Q: What surface does this 63-residue minibinder cover on its target, a bacterial TfuA-like core domain-containing protein?

Target: MKLHLFVGPTAAGMEPGLLEQSDVVVHAPARRGDIQTLVEQHAQPGCIAIVDGTFHSFPSVGHIEIRRAIDQGWKIWGLASMGAIRASEMRFLGMQGYGVVYGHYRDDPEFDDDEVTLVHEIDAPYRAMSEPLIHLRGFVGALQDQQRISAHVAQGIIRDLKERWYAERTLSRLKKLLQASGEMAQHEVDEAMAGFKAFRIKRLDLEGFLASRCWLSGSEG

Starting binder: MEEAMRKLETEWIPPKEILELYAEGDTVYVKLKNKLYVNMVRKVLEFEGIKKVVVYNDKGPYR

This is the structural model for those sequences.
Amino acid sequence: MKLHLFVGPTAAGMEPGLLEQSDVVVHAPARRGDIQTLVEQHAQPGCIAIVDGTFHSFPSVGHIEIRRAIDQGWKIWGLASMGAIRASEMRFLGMQGYGVVYGHYRDDPEFDDDEVTLVHEIDAPYRAMSEPLIHLRGFVGALQDQQRISAHVAQGIIRDLKERWYAERTLSRLKKLLQASGEMAQHEVDEAMAGFKAFRIKRLDLEGFLASRCWLSGSEG
Amino acid sequence: MEEAMRKLETEWIPPKEILELYAEGDTVYVKLKNKLYVNMVRKVLEFEGIKKVVVYNDKGPYR
Repeated sequence: MKLHLFVGPTAAGMEPGLLEQSDVVVHAPARRGDIQTLVEQHAQPGCIAIVDGTFHSFPSVGHIEIRRAIDQGWKIWGLASMGAIRASEMRFLGMQGYGVVYGHYRDDPEFDDDEVTLVHEIDAPYRAMSEPLIHLRGFVGALQDQQRISAHVAQGIIRDLKERWYAERTLSRLKKLLQASGEMAQHEVDEAMAGFKAFRIKRLDLEGFLASRCWLSGSEG
Repeated sequence: MEEAMRKLETEWIPPKEILELYAEGDTVYVKLKNKLYVNMVRKVLEFEGIKKVVVYNDKGPYR
């Protein structure tokens, strides 16, 4: 059974072998109508995973097309980005969710779309030009938990990043905010920033999903 | 309009999440407990042909 994976910037920096599995078919970020088109092209229900999709540039993947696919026997997963939002909205209608980002949308009614939104290039490989707020929150939160910055500084940094247009949420800006805080020396900021990739939970969710191959166990009827 | 509201409540939205659901004129009003469902409510009713939808909580309309 093939997995139809709709993904874009979330896959950046991921182990290529995970995407190159023989039963994984990679598609561009999901747009409205993409699920309907896929379902119409296949005589037998299969498996779909929605990861990335359009938020602002094109109409987003639709609830109706997802519901119709589920009703026709398709197994549909959502994770990491637009897919996590749809899975949390539709979990009682048969859409399955995976990972930490999905858990946030499922459990926190105040967790909004802005948390996973970023600017990326239009064409493959969809290179990210900004950092999702959820990654920045995780990183800043860890610095606070490690007592490397005060709660006041952490809150101020996150408020600054949240109040800006999402395209302005960059690692360069985070670095400047940390330097301006006066609570970390320049070399301490540089050392902390070198570990930022560990907080890219969108990619970690995707890697975990693909490595576990959990869509195969969820297809047992 | 009555069919659209019935489908929304029985086929789309989990039990107890819709607190109020009624039509006044050409507008359907939906009081929702959890803002997670606001987008889905709007899209389902739009698909069913409802042109004016107000989704709200105790603090007023959702954006």

A: It covers helices and loops where the target's His63, Ile64, Phe92 and Leu93 lie among charged residues, including Arg32, Arg67, Glu89 and Glu110. All structures and outcomes here are computed predictions, with no experiment behind them.

Q: Each trial makes one swap in the parent sequence, the best design so far. Binder Met40, in helix 2, rests against target His63 and Leu93. Would you agree that p.Met40Ile binds better?

A: No, it is predicted to bind worse. Ile40 keeps His63 but loses Leu93, although binder Asn39 gains a hydrogen bond to target Glu89. The shorter, branched side chain probably lacks methionine's reach.

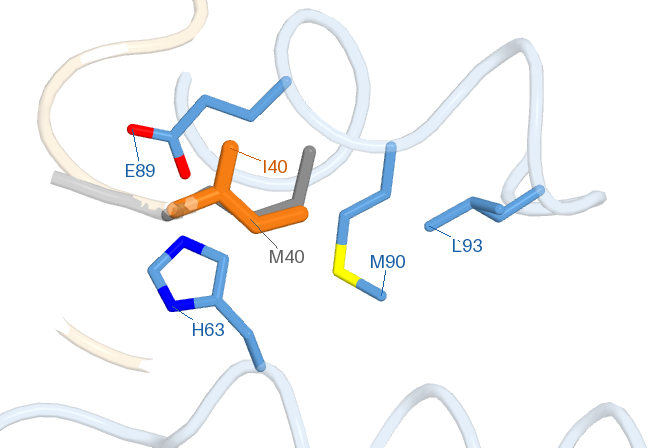
The p.Met40Ile swap, with the old side chain gray, the new one orange, and target His63, Glu89, Met90 and Leu93 blue. These views use one predicted model apiece and draw its polar contacts as dashes; the text goes by what most predictions agree on, which may be fewer bonds.

Q: Binder Tyr37, in helix 2, lies against target Glu89. Is p.Tyr37Arg worse than the parent sequence?

A: Yes, far worse in the prediction. Arg37 meets target Phe92 instead of pairing with Glu89, and binder Asn39 again bonds to Glu89. The aromatic ring's packing seems hard to replace with a flexible, charged chain.

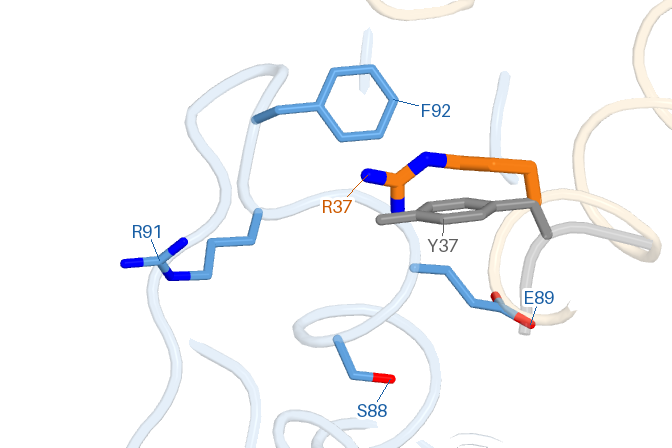
The p.Tyr37Arg swap beside target Ser88, Glu89, Arg91 and Phe92.

Q: Binder Asn34, in a loop, only grazes target Pro109. Imagine a version differing just by p.Asn34Ala. How does its affinity compare?

A: Predicted affinity is higher, and the swap is carried forward. Ala34 settles against Pro109, whose backbone now hydrogen-bonds to that of binder Leu36. Binder Lys35 gains a backbone hydrogen bond to target Glu110 and moves its salt bridge from Glu110 to Asp112. A smaller side chain probably lets the two chains draw closer.

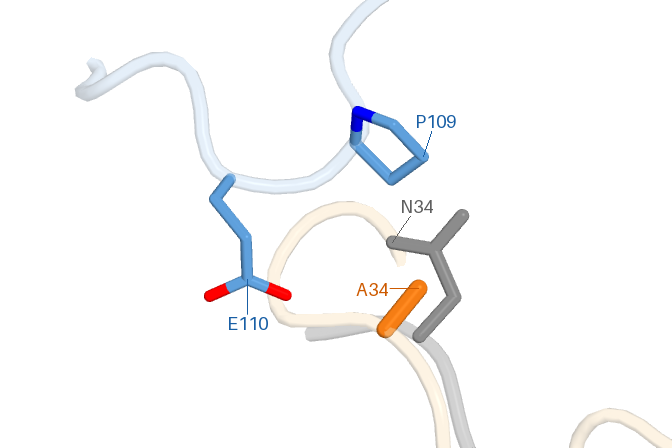
The p.Asn34Ala swap beside target Pro109 and Glu110.

Q: Binder Glu11, in helix 1, hydrogen-bonds through its backbone to target Arg67. How would binding shift with p.Glu11Gln?

A: It is expected to weaken. The backbone bond survives, so the contacts don't explain the drop. Losing a negative charge near Arg67 may remove some longer-range attraction.

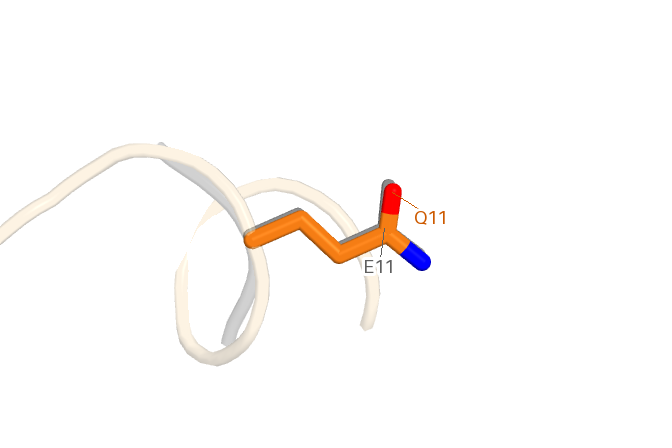
The p.Glu11Gln swap, with no target residue close enough to draw.

Q: Binder Leu36, in helix 2, touches target Ser88, Glu89 and Pro109, and has that backbone bond. Suppose I claim p.Leu36Val improves binding?

A: I disagree; modelled binding is worse. Val36 keeps Ser88 and Glu89 but loses Pro109 entirely. Binder Ala34 also leaves Pro109, and binder Lys35 loses its packing and backbone bond to target Glu110, while binder Asn39 gains a bond to Glu89. Leucine's length may help seat this whole stretch.

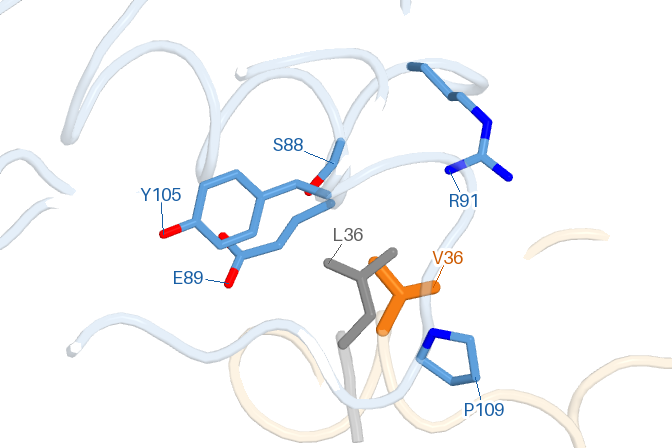
The p.Leu36Val swap among target Ser88, Glu89, Arg91, Tyr105 and Pro109.

Q: Back at binder Glu11, with its backbone bond to target Arg67, does p.Glu11Arg bind worse than the parent sequence?

A: Yes, it is computed to be far worse. The bond remains, but Arg11 puts a positive charge near Arg67, and binder residues 34 to 36 lose contacts with target Pro109 and Glu110. The order of negative, then neutral, then positive suggests that charge matters here.

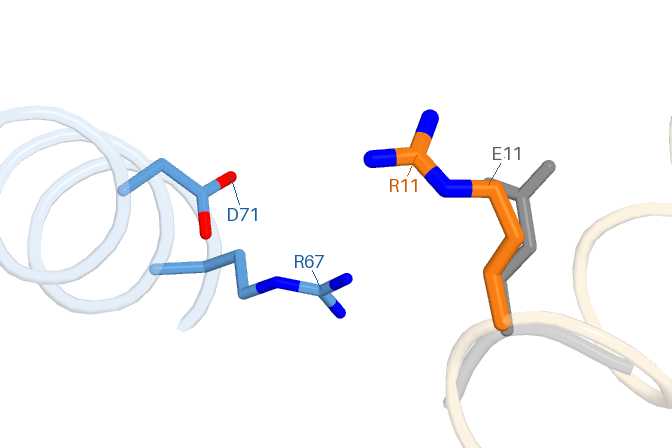
The p.Glu11Arg swap beside target Arg67 and Asp71.

Q: Binder Trp12, in helix 1, nestles among target His63, Ile64, Arg67 and Leu93. If only p.Trp12Gln changes, how does affinity compare?

A: Predicted affinity is far lower. The variant cannot be placed reliably on the target, so its contacts are unknown. A smaller, polar glutamine probably cannot replace the broad hydrophobic face of tryptophan.

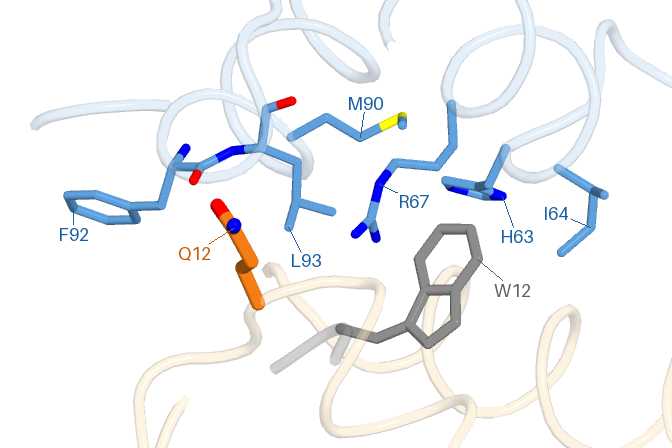
The p.Trp12Gln variant laid onto the parent sequence's pose, with target His63, Ile64, Arg67, Met90, Phe92 and Leu93.

Q: Binder Lys43, in helix 2, sits near target Arg32, which is also positive. What would p.Lys43Asp do to binding?

A: It is predicted to strengthen it, and this becomes the parent sequence. Asp43 forms a salt bridge with Arg32, fits against target His63, and hydrogen-bonds to that histidine's side chain and backbone. Turning repulsion into attraction, together with those bonds, likely explains the gain.

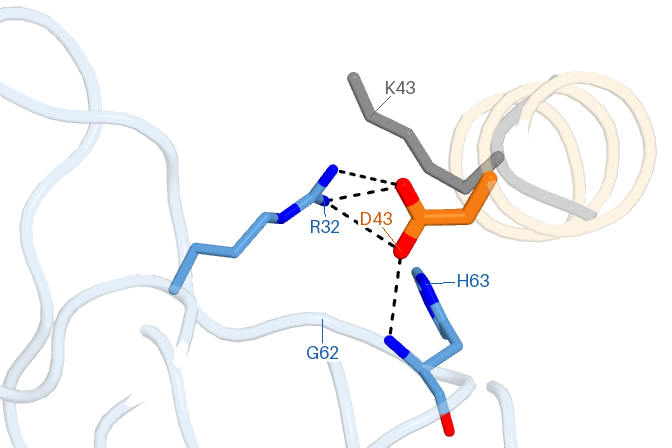
The p.Lys43Asp swap beside target Arg32, Gly62 and His63.

Q: Binder Asn39, in helix 2, just brushes target His63, Glu89 and Asp113. Claim: p.Asn39Tyr binds better. Agree or disagree?

A: Disagree; the prediction is about equal, so Asn39 stays. Tyr39 skims the same residues, and its ring apparently finds little extra surface to cover.

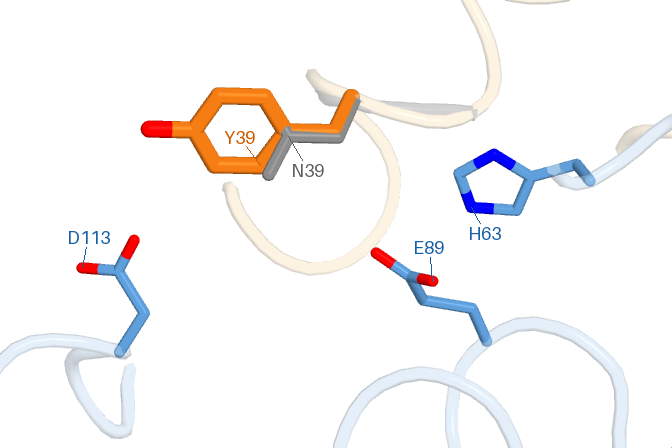
The p.Asn39Tyr swap near target His63, Glu89 and Asp113.

Q: Binder Phe47, in helix 2, leans on target Ile64 and Arg68. Is p.Phe47Asp a worse binder?

A: No, they are comparable as modelled, and Phe47 stays. Asp47 touches Ile64 but loses Arg68, forming no salt bridge with it. The ring seems to contribute little overall.

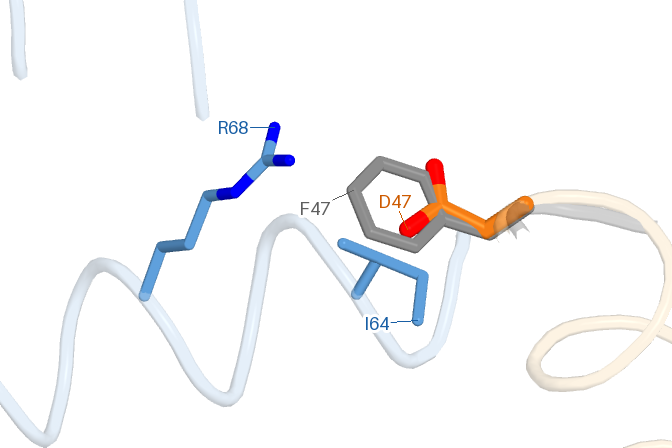
The p.Phe47Asp swap beside target Ile64 and Arg68.

Q: Binder Met40 still contacts target His63 and Leu93. Imagine p.Met40Ile now, with Ala34 and Asp43 present. How does affinity compare?

A: Computed affinity is roughly unchanged, and Met40 is retained. Ile40 again keeps His63 and loses Leu93. The contacts added elsewhere may cushion a loss that mattered earlier.

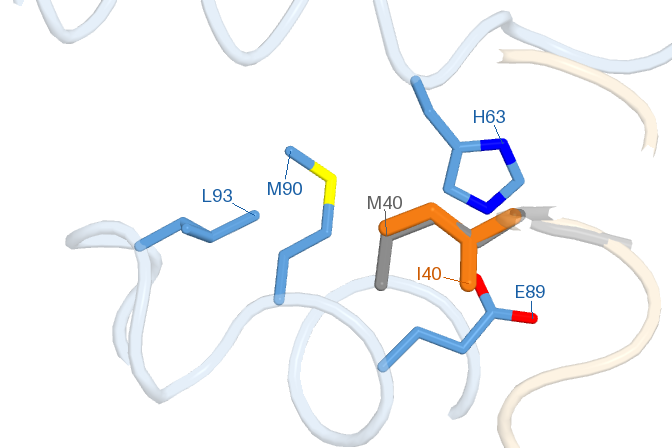
The p.Met40Ile swap among target His63, Glu89, Met90 and Leu93.

Q: Binder Asp43 pairs with target Arg32 and hydrogen-bonds to His63. How would binding respond to p.Asp43Trp?

A: It would likely weaken, the prediction says. Trp43 presses against both residues but makes neither the salt bridge nor the hydrogen bonds. Bulk appears to be a poor substitute for those polar interactions.

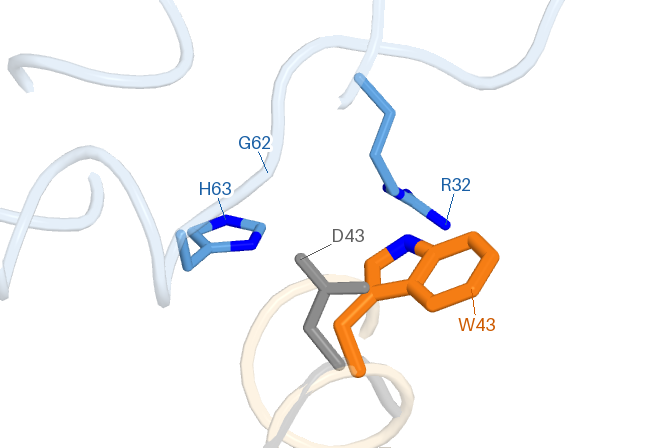
The p.Asp43Trp swap beside target Arg32, Gly62 and His63.

Q: Binder Lys35, in helix 2, has packing and hydrogen bonds with target Glu110 and a salt bridge to Asp112. Is it fair to say p.Lys35Arg binds better?

A: No, predicted binding is about equal, so Lys35 remains. Arg35 keeps the salt bridge, the packing and its own backbone's bond to Glu110. It loses the bond to Glu110's backbone but adds packing against Asp112. Either long, positive side chain seems to suit this acidic loop.

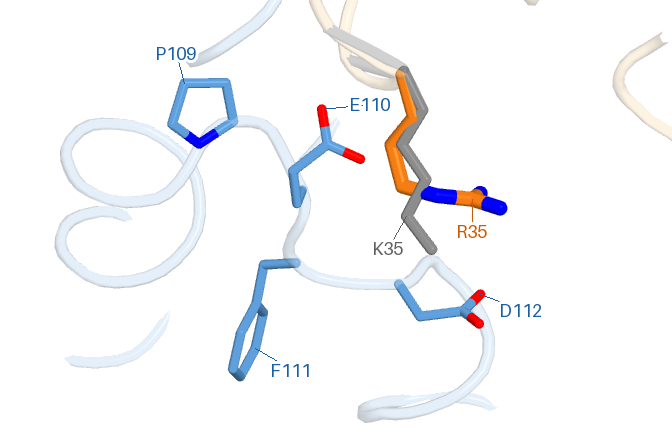
The p.Lys35Arg swap along target Pro109, Glu110, Phe111 and Asp112.

Q: Binder Leu36 still meets target Ser88, Glu89 and Pro109. With Asp43 in the binder, is p.Leu36Val worse than the parent sequence?

A: No, this time the predictions are comparable, though Leu36 is kept. Val36 loses Ser88 but holds Glu89 and Pro109, backbone bond included, and binder Asn39 bonds to Glu89. Asp43 may steady the binder enough to tolerate the shorter side chain.

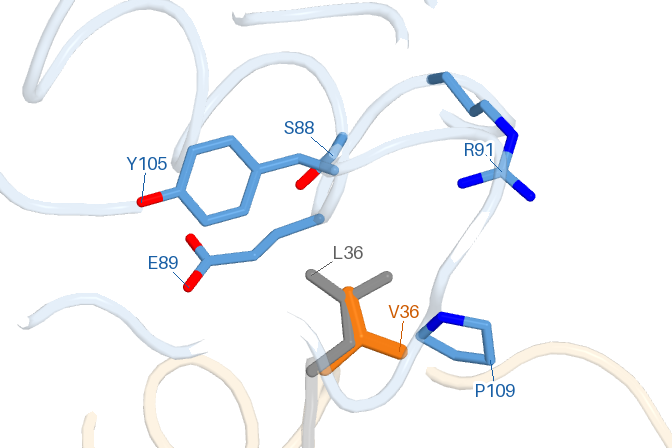
The p.Leu36Val swap beside target Ser88, Glu89, Arg91, Tyr105 and Pro109.

Q: Binder Asn39 has only glancing contact with target His63, Glu89 and Asp113. Picture p.Asn39Gln as the sole change. Where does affinity land?

A: Modelled affinity is about the same, and the swap is not kept. Gln39 grazes just His63 and Glu89. As with tyrosine, extra length seems to add little.

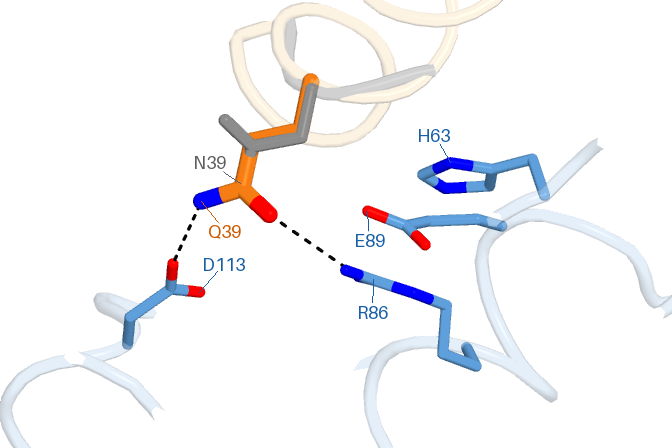
The p.Asn39Gln swap near target His63, Arg86, Glu89 and Asp113.

Q: Given binder Asp43's salt bridge to target Arg32 and bonds to His63, how would binding shift with p.Asp43Thr?

A: It is predicted to weaken greatly. Thr43 still touches and hydrogen-bonds to His63, but loses the salt bridge and the bond to His63's backbone. Binder residues 34 to 36 also lose contacts with target Pro109 and Glu110. Threonine may fare so poorly because it offers neither aspartate's charge nor tryptophan's reach to Arg32.

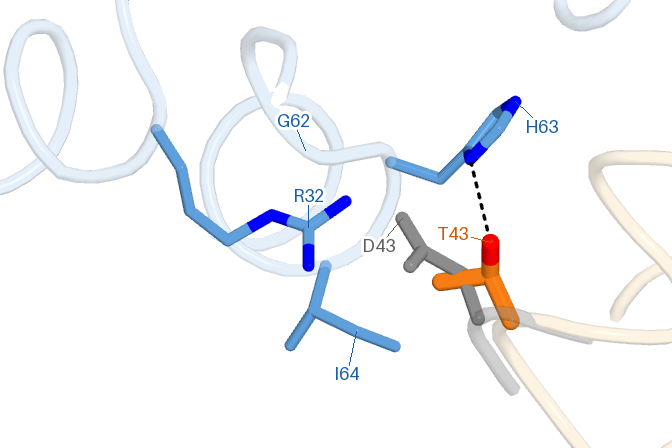
The p.Asp43Thr swap beside target Arg32, Gly62, His63 and Ile64.

Q: Which design comes out best overall?

A: The one carrying p.Asn34Ala and p.Lys43Asp. It is predicted to bind far better than the start, with a confidently modelled interface.

Final binder: MEEAMRKLETEWIPPKEILELYAEGDTVYVKLKAKLYVNMVRDVLEFEGIKKVVVYNDKGPYR

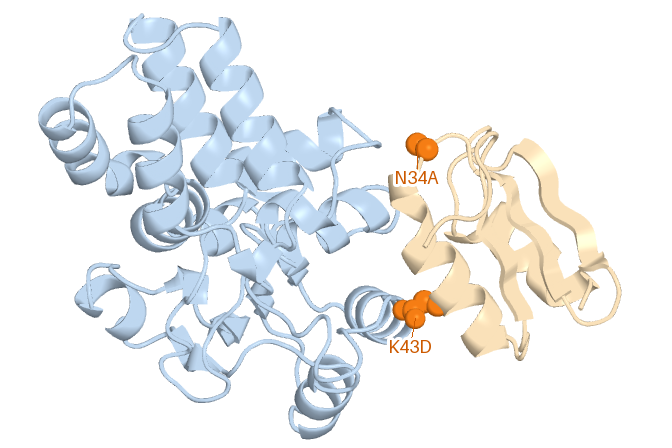
The final complex, with the target pale blue, the binder pale orange, and the changed side chains, Ala34 and Asp43, as orange spheres.

Q: What does this target want from a binder?

A: The predictions favor aromatic anchors at binder Trp12, against target His63, Ile64, Arg67 and Leu93, and at binder Tyr37, against target Glu89. They also favor complementary charges: binder Asp43, Glu11 and Lys35 or Arg35 facing target Arg32, Arg67 and Asp112, respectively. A small alanine at binder position 34 suits target Pro109.

Binder Leu36 and Met40 are the safer hydrophobic choices, since shorter replacements keep pace only in the design with both Ala34 and Asp43. Positions 39 and 47 tolerate the swaps tried. The predictions argue against positive charge at binder positions 11 and 43, neutral replacements for those acids, and giving up the rings at 12 and 37.